Side-chain changes in a minibinder for a Mycoplasmopsis cynos protein

The target was a methyltransferase domain-containing protein from Mycoplasmopsis cynos, possibly a single domain of it, with this sequence: MPEIKDLLLEKRRYGLKETITLNEIKLLKNHAPVQKIIGYIEMQDVIIDVSKNVLIPRYETEELIIKILSDHTKSKNLKVLDLCAGSGFIGLALKKHRPNWDVFLVDISPEAIEECNINAKKII

The starting binder was a 69-residue miniprotein: GFSNRRARDEKELRQLRRQLRRVLRAMFRSDSNGEDSEMVIVPNGPVSPEEIELFMEVMREVEEELEEQ

A model of the two together, with the target as the first chain:
């Protein structure tokens, strides 16, 4: 369960003002994850908006990105399909690290596609 | 909430099929070279069996379509 200390730690991580509003306390009491309260995360040198109804990337997701980059260091033009893109984190992080790769983001949720577009504009 | 990993309705699946067909055509069109056209699929998240089945179906259809060209 996220607590006030968890939110303050995450704010410190991003250099945000380490204060908590009444609205944030209400969100914590309703078990909102701290990343949803802040509205974004930073992983793999990208900032990902997660404010829409999408899954928050996990540390396992970061490990997958690192493995893909490591396994394909010689691939100058890899084609990547991010099939359940969510926020678009995986595909967009790969594209930022490998600008010559062709990255495609697909998700059944229209809201997730909207998030992908927001994040792509910010990252790419 | 009702927004969790459920089997999706037919409208959503039709939209996903259309999206997949467009994307897979784009991915395969540029090159038939196996090494240069290598594709990495990242299913990171709850993907229903229906979505996986649909993806595999569309992939086969697009591959056959392009082989006939």
């Amino acid at each position: 369960m996220p607590e006030i200390k968890d939110l303050l730690l995450e704010k410190r991580r991003y250099g945000l003002k380490e204060t908590i509003t009444l609205n944030e306390i209400k969100l914590l009491k309703n078990h909102a994850p701290v990343q949803k309260i802040i509205g974004y995360i930073e992983m793999q040198d990208v900032i990902i908006d997660v404010s829409k109804n999408v899954l928050i990337p996990r540390y396992e997701t970061e490990e997958l990105i690192i493995k893909i980059l490591s396994d394909h260091t010689k691939s100058k033009n890899l084609k990547v399909l991010d099939l359940c893109a969510g926020s678009g984190f995986i595909g967009l992080a790969l594209k930022k690290h490998r600008p010559n790769w062709d990255v495609f983001l697909v998700d059944i949720s229209p809201e997730a596609i909207e998030e992908c577009n927001i994040n792509a504009k910010k990252i790419i | 909430g009702f927004s969790n990993r459920r089997a999706r309705d037919e409208k959503e699946l039709r939209q996903l099929r259309r999206q997949l067909r467009r994307v897979l055509r784009a991915m395969f069109r540029s090159d038939s070279n196996g090494e240069d056209s290598e594709m990495v699929i990242v299913p990171n998240g709850p993907v229903s069996p229906e979505e996986i089945e649909l993806f595999m179906e569309v992939m086969r259809e697009v591959e056959e379509e392009l082989e006939e060209q």

The site centred on target strands bearing Lys79, Leu81, Leu83, Phe104 and Val106. The binder's strand, around Val40 and Val42, paired with the target backbone from Lys79 to Leu83. Its first helix lay across the target's Phe104, Val106 and Ile108, while Phe55 in its second helix rested on the target's Leu81 and Leu83. All structures and outcomes reported here came from a structural model, and although plausible, they have not been verified by experiment.

The first step changed leucine 13 to phenylalanine and leucine 20 to lysine, and was predicted to diminish binding. Both lay in the first helix, where Leu13 had grazed the target's Ile108 and Leu20 had rested on its Val106. The variant could not be placed reliably, but a charge beside valine was a plausible liability. The starting design was retained.

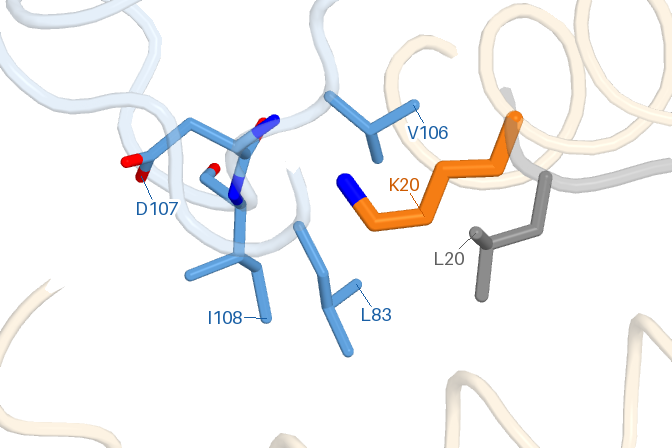
Leucine 20 to lysine near target Val106 and Ile108, with the old side chain gray, the new one orange and target residues blue. Here and below, any dashes link polar atoms that lie close in one sampled model; the description keeps to bonds found in a majority of the models.

Changing glutamine 19 to histidine and methionine 39 to serine gave a poorer predicted binder, which was set aside. Gln19 had lain against the target's Val106 and hydrogen-bonded to its Asp107 backbone, while Met39, on the strand, only brushed its Lys79. No dependable complex emerged, though a rigid ring might have struggled to reproduce the flexible amide's bond.

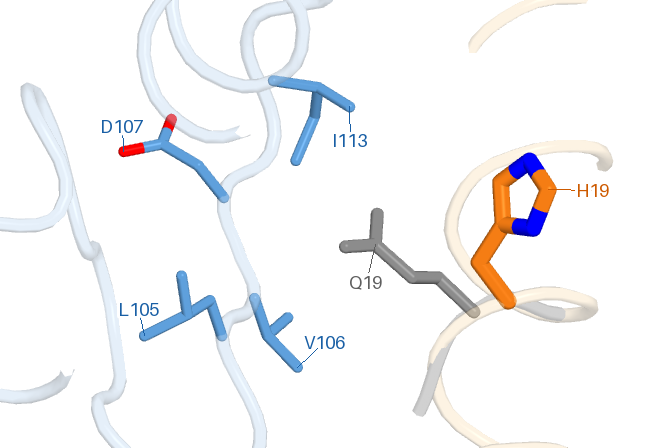
Glutamine 19 to histidine beside target Val106, Asp107 and Ile113.

In step 3, valine 23 to alanine and leucine 66 to isoleucine were together predicted to boost binding, and both were kept. Val23 had touched the target's Phe104 and Val106, whereas alanine met only Phe104. Position 66, in the second helix, made no lasting contact either way. The contacts did not explain the gain, although alanine generally suits a helix better than valine does.

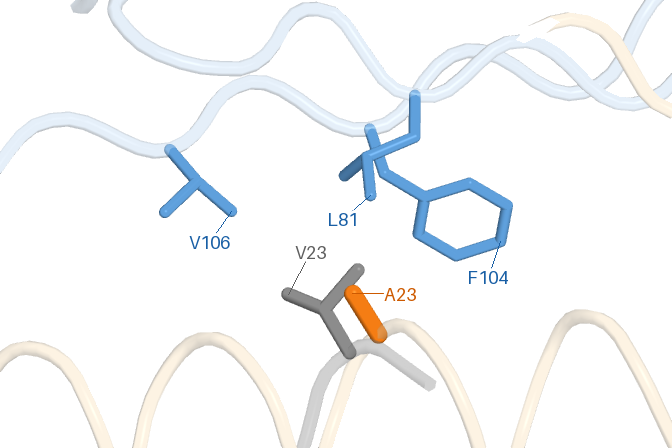
Valine 23 to alanine with target Leu81, Phe104 and Val106.

Step 4 combined glutamic acid 12 to tryptophan, glutamine 19 to phenylalanine, glutamic acid 51 to aspartic acid and phenylalanine 55 to isoleucine. Computed binding went down, and none was kept. Glu12 and Glu51 had touched the target's Ile108, and Phe55 its Leu81. The new arrangement was uncertain, but phenylalanine's side chain could not have supplied Gln19's hydrogen bond to the target's Asp107.

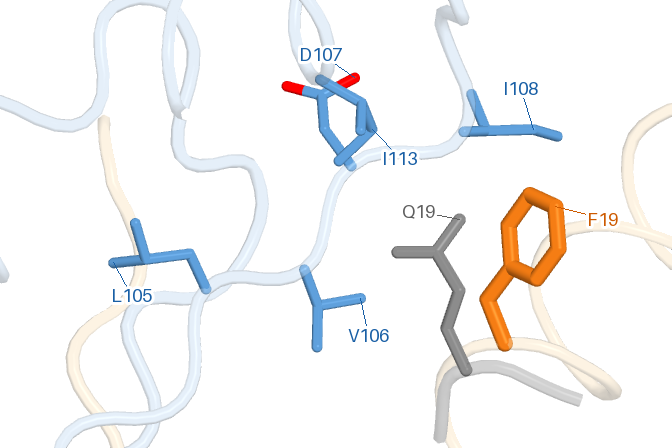
Glutamine 19 to phenylalanine near target Val106, Asp107 and Ile113.

Glutamic acid 12 to phenylalanine, paired with phenylalanine 55 to tyrosine, was predicted to be severely damaging and was discarded. The original residues had met the target's Ile108 and Leu81, respectively. A bulky ring at 12 or a hydroxyl against leucine might have been responsible, but no trustworthy structure was available to distinguish them.

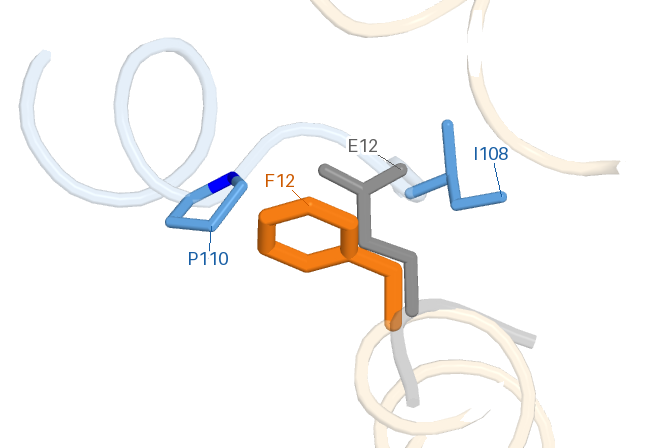
Glutamic acid 12 to phenylalanine beside target Ile108 and Pro110.

Step 6 changed only methionine 39 to aspartic acid, and computed binding fell. In the best design so far, Met39 lay against the target's Lys79. An acid might seem a natural partner for lysine, yet the model found no convincing complex. Aspartate is a poor strand former and may have unsettled the backbone pairing, so methionine stayed.

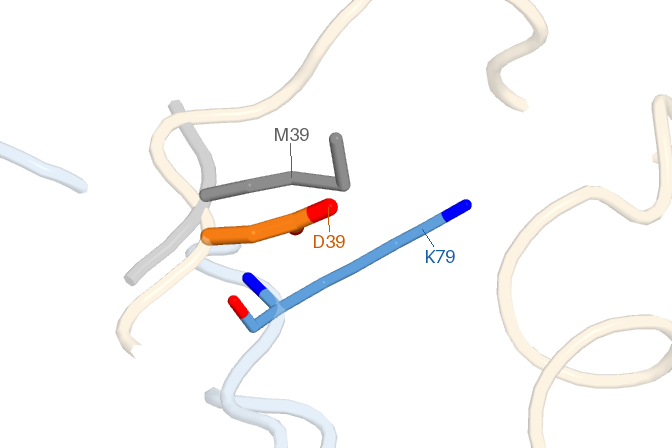
Methionine 39 to aspartic acid next to target Lys79.

Leucine 16 to glutamic acid, also tested alone, was predicted to diminish binding sharply. Leu16, in the first helix, had covered the target's Ile108, and without it the binder's position became uncertain. The likely cost was exchanging a hydrophobic contact for a charge that prefers water. The leucine was retained.

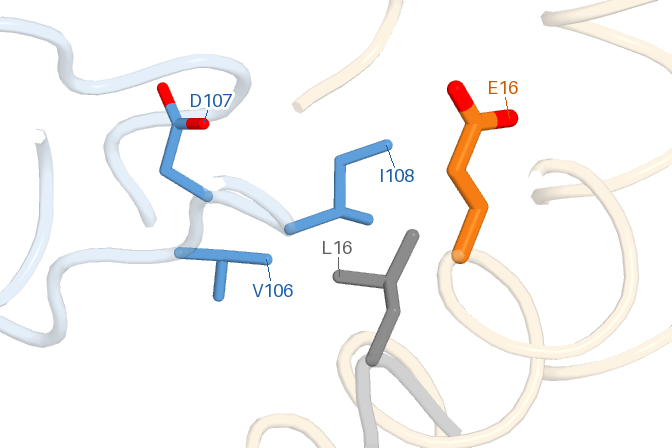
Leucine 16 to glutamic acid near target Val106 and Ile108.

Step 8 changed leucine 13 to alanine and asparagine 44 to leucine, producing a much poorer predicted binder that was dropped. Leu13 had rested on the target's Ile108. Asn44, just beyond the strand, had hydrogen-bonded to the target backbone at Leu83 and Ala85 and touched Ile90. No reliable placement resulted, and either the lost packing or the missing amide could have mattered.

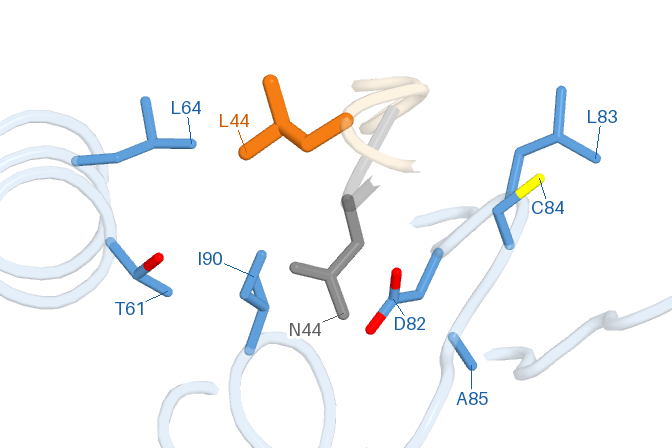
Asparagine 44 to leucine among target Leu83, Cys84, Ala85 and Ile90.

With leucine 20 to tyrosine and alanine 23 to leucine, computed binding declined, and the pair was rejected. The earlier side chains had met the target's Val106 and Phe104, respectively. Enlarging both may have crowded the helix against that strand, although the variant's structure was too uncertain to confirm this.

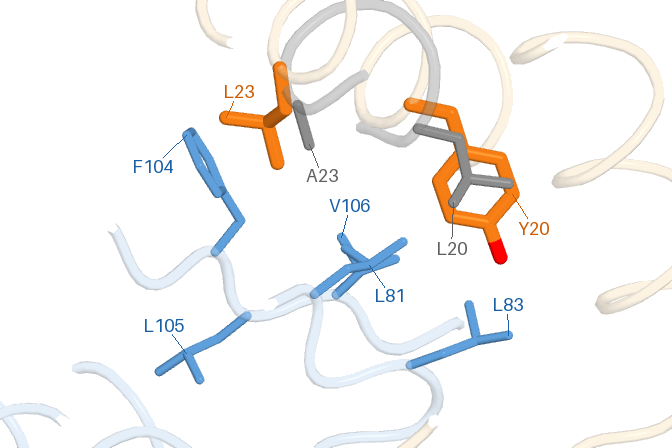
Leucine 20 to tyrosine and alanine 23 to leucine near target Phe104 and Val106, with the variant laid onto the earlier design's pose.

Step 10 brought together leucine 13 to glutamic acid, serine 30 to alanine, asparagine 44 to lysine and glutamic acid 51 to glutamine. The set was predicted to be highly damaging and was not kept. It put a charge beside the target's Ile108, removed the hydroxyl with which Ser30 could bond to its Lys79, and replaced Asn44's amide. With no credible complex, blame could not be apportioned.

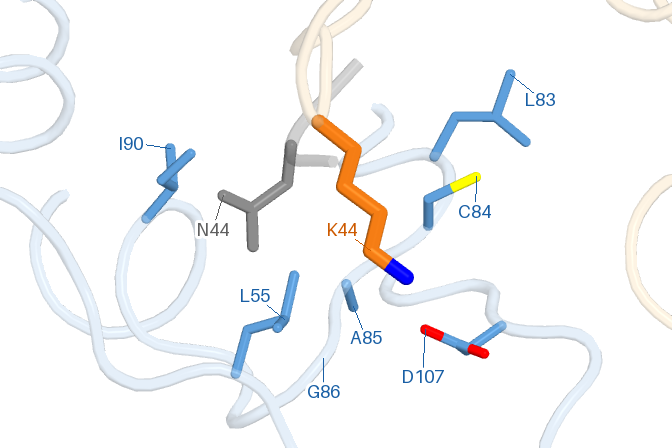
Asparagine 44 to lysine near target Leu83, Ala85 and Ile90.

Next came glutamic acid 12 to tryptophan, leucine 20 to phenylalanine, isoleucine 41 to serine and valine 42 to isoleucine. Computed binding dropped steeply, so all were discarded. Ile41 had rested on the target's Leu81, and Val42 on its Ile90. The binder no longer settled clearly anywhere, perhaps because serine offered little hydrophobic surface or the new rings crowded the target's Ile108 and Val106.

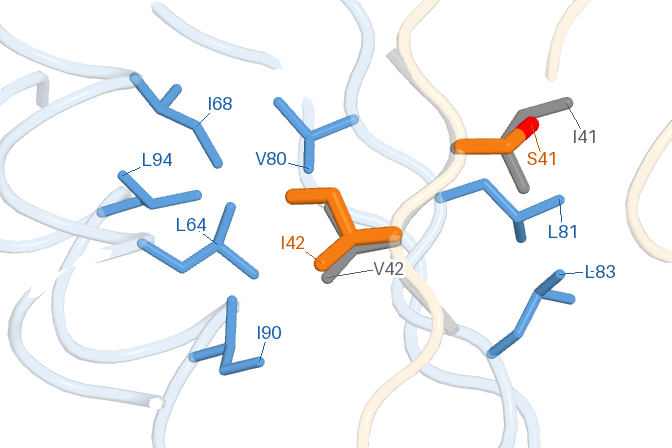
Isoleucine 41 to serine and valine 42 to isoleucine with target Ile68, Leu81, Leu83 and Ile90.

Step 12 changed glutamic acid 12 to leucine, which was predicted to be advantageous and was carried forward. Glutamate had touched only the target's Ile108, whereas leucine also reached Pro110. Covering this nonpolar patch apparently outweighed the loss, elsewhere, of Ser30's hydrogen bond to the target's Lys79.

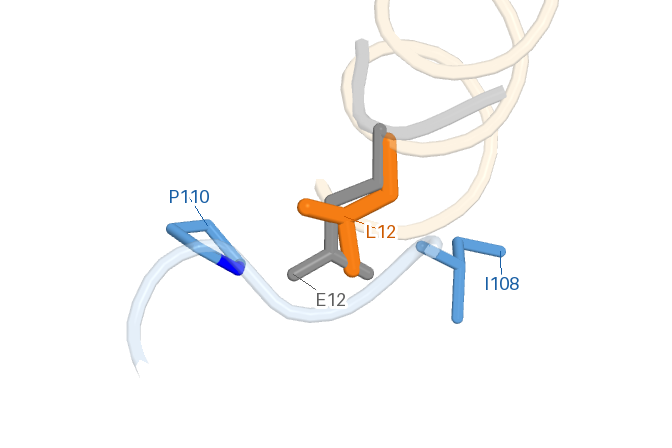
Glutamic acid 12 to leucine beside target Ile108 and Pro110.

Changing leucine 12 to serine and glutamic acid 51 to alanine then lowered computed binding, and both were undone. Serine still met the target's Ile108 but no longer reached Pro110, while position 51 lost its faint contact with Ile108. This was consistent with the value of leucine's reach, though the changes were not separated.

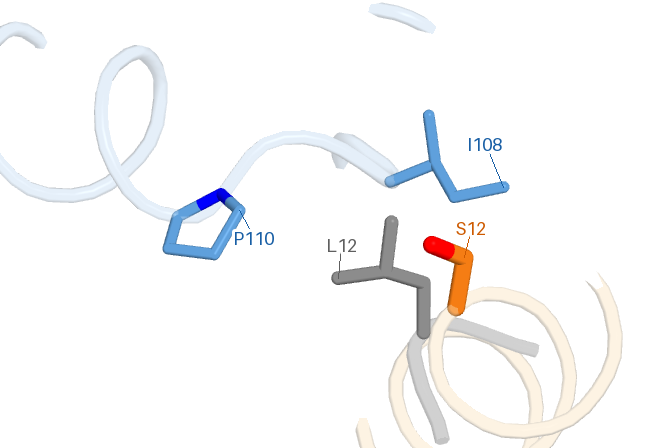
Leucine 12 to serine beside target Ile108 and Pro110.

In step 14, proline 43 to phenylalanine and valine 47 to leucine yielded a better predicted binder, which became the best design so far. Pro43, on the strand, had made no persistent contact, but phenylalanine settled on the target's Leu83. In the following loop, position 47 shifted from the target's Cys84 to Leu83, and Phe55 moved there from Leu81. Asn44 traded bonds to the target's Cys84 and Ala85 backbone for one to Thr61. A hydrophobic cluster around Leu83 probably accounted for the gain.

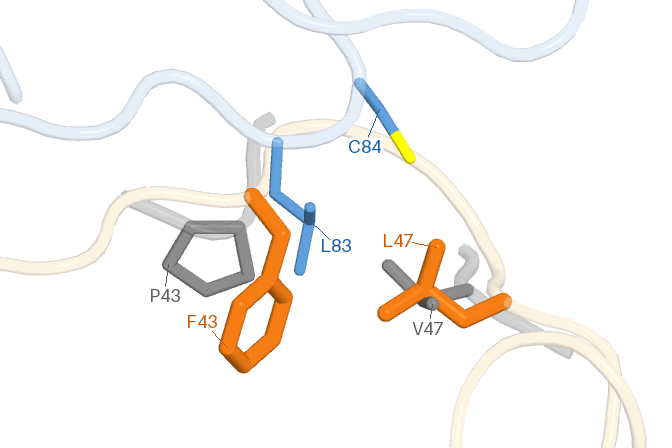
Proline 43 to phenylalanine and valine 47 to leucine with target Leu83 and Cys84.

Leucine 12 to phenylalanine with glutamic acid 38 to aspartic acid was predicted to diminish binding greatly and was rejected. Phenylalanine preserved the contacts with the target's Ile108 and Pro110. The shorter acid, in the loop before the strand, kept its backbone bond to the target's Lys79 but lost a hydrogen bond to Ser75 and packing against Leu78. That lost reach was the more visible defect, although the ring may have contributed and Asn44's bonds also shifted.

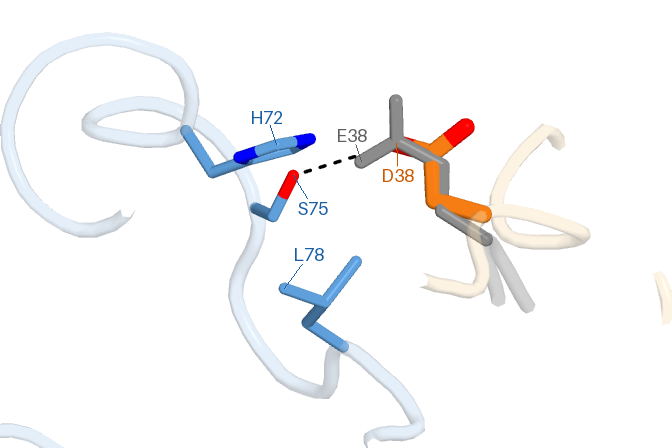
Glutamic acid 38 to aspartic acid near target His72, Ser75 and Leu78.

Step 16 changed aspartic acid 9 to arginine, methionine 39 to glutamine, valine 42 to isoleucine and glutamic acid 67 to alanine. Computed binding went up, and all were kept. Arg9 newly grazed the target's Ile108, position 39 remained marginal, and position 67 stayed off the interface. Ile42 preserved the strand pairing while meeting the target's Ile68 and Val80 instead of Ile90, plausibly filling that hydrophobic space better. Asn44 exchanged the target's Thr61 for bonds to Asp82, Leu83 and Cys84, and Val40 left the target's His72. No single change could be credited, especially as Ile42 had also appeared in step 11.

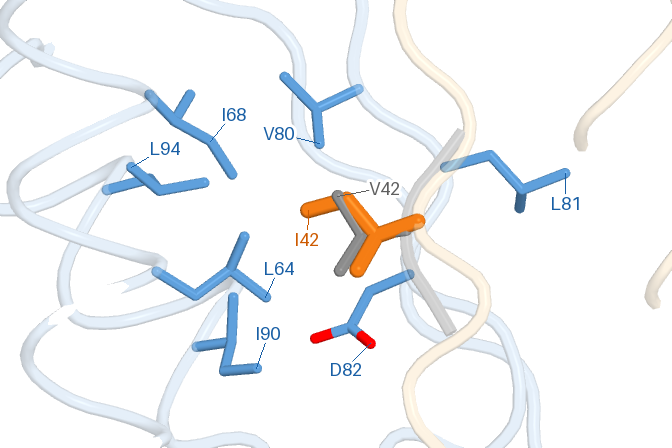
Valine 42 to isoleucine among target Ile68, Val80 and Ile90.

Aspartic acid 31 to threonine and asparagine 44 to leucine together made a far poorer predicted binder and were not adopted. Loop position 31 was peripheral before and after. Leu44 merely brushed the target's Leu83 and Cys84, losing asparagine's hydrogen bonds and its packing on Ile90. Glu38 and Gln39 gained polar contacts, but Ala26 and Arg29 lost theirs with the target's Lys79, and Leu13 left its Ile108. The missing amide was the likeliest cause.

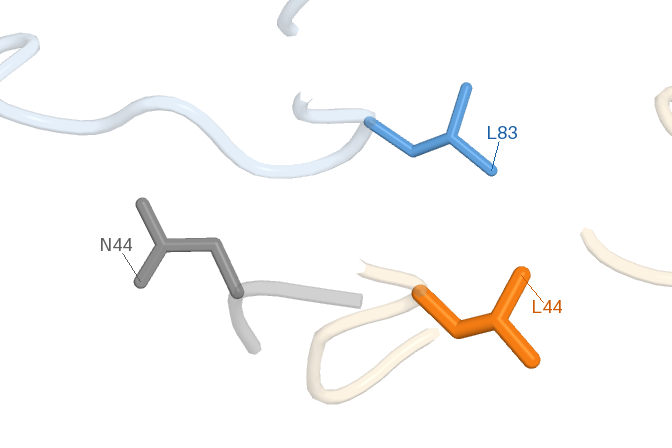
Asparagine 44 to leucine near target Leu83, with the old binder laid onto the new pose.

The best design overall came from step 16 and retained the changes of steps 3, 12 and 14. It had a confidently modelled interface and was a far better predicted binder than the start.

Its sequence was: GFSNRRARREKLLRQLRRQLRRALRAMFRSDSNGEDSEQVIIFNGPLSPEEIELFMEVMREVEEEIAEQ

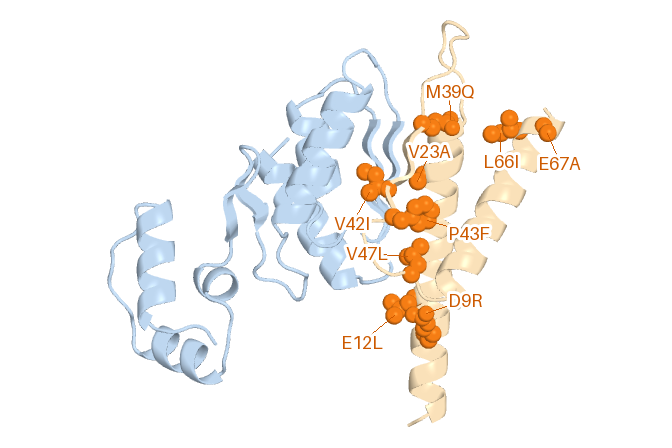
The whole final complex, with the target pale blue, the binder pale orange and side chains that differ from the start as orange spheres.

The predictions favored a binder strand paired with the target from Lys79 to Leu83, carrying hydrophobic side chains at positions 40 to 43. Binder Ile42 faced the target's Ile68 and Val80, while Ile41, Phe43 and Phe55 covered its Leu83. Polar residues flanked the strand, with Glu38 long enough to reach the target's Ser75 and Asn44 bonding around its Asp82 to Cys84. In the first helix, the predictions favored leucines at 12, 13 and 16 over the target's Ile108, Gln19 bonding to its Asp107 backbone, Leu20 on its Val106, and a small Ala23 with Met27 against its Phe104.

The clearest things to avoid were acids at binder positions 16 and 39, each predicted to be damaging alone. Aromatic rings at 12, 19 or 20, charges at 13 or 20, a shorter acid at 38 and replacements for Asn44 were also disfavored, though only ever tested alongside other changes.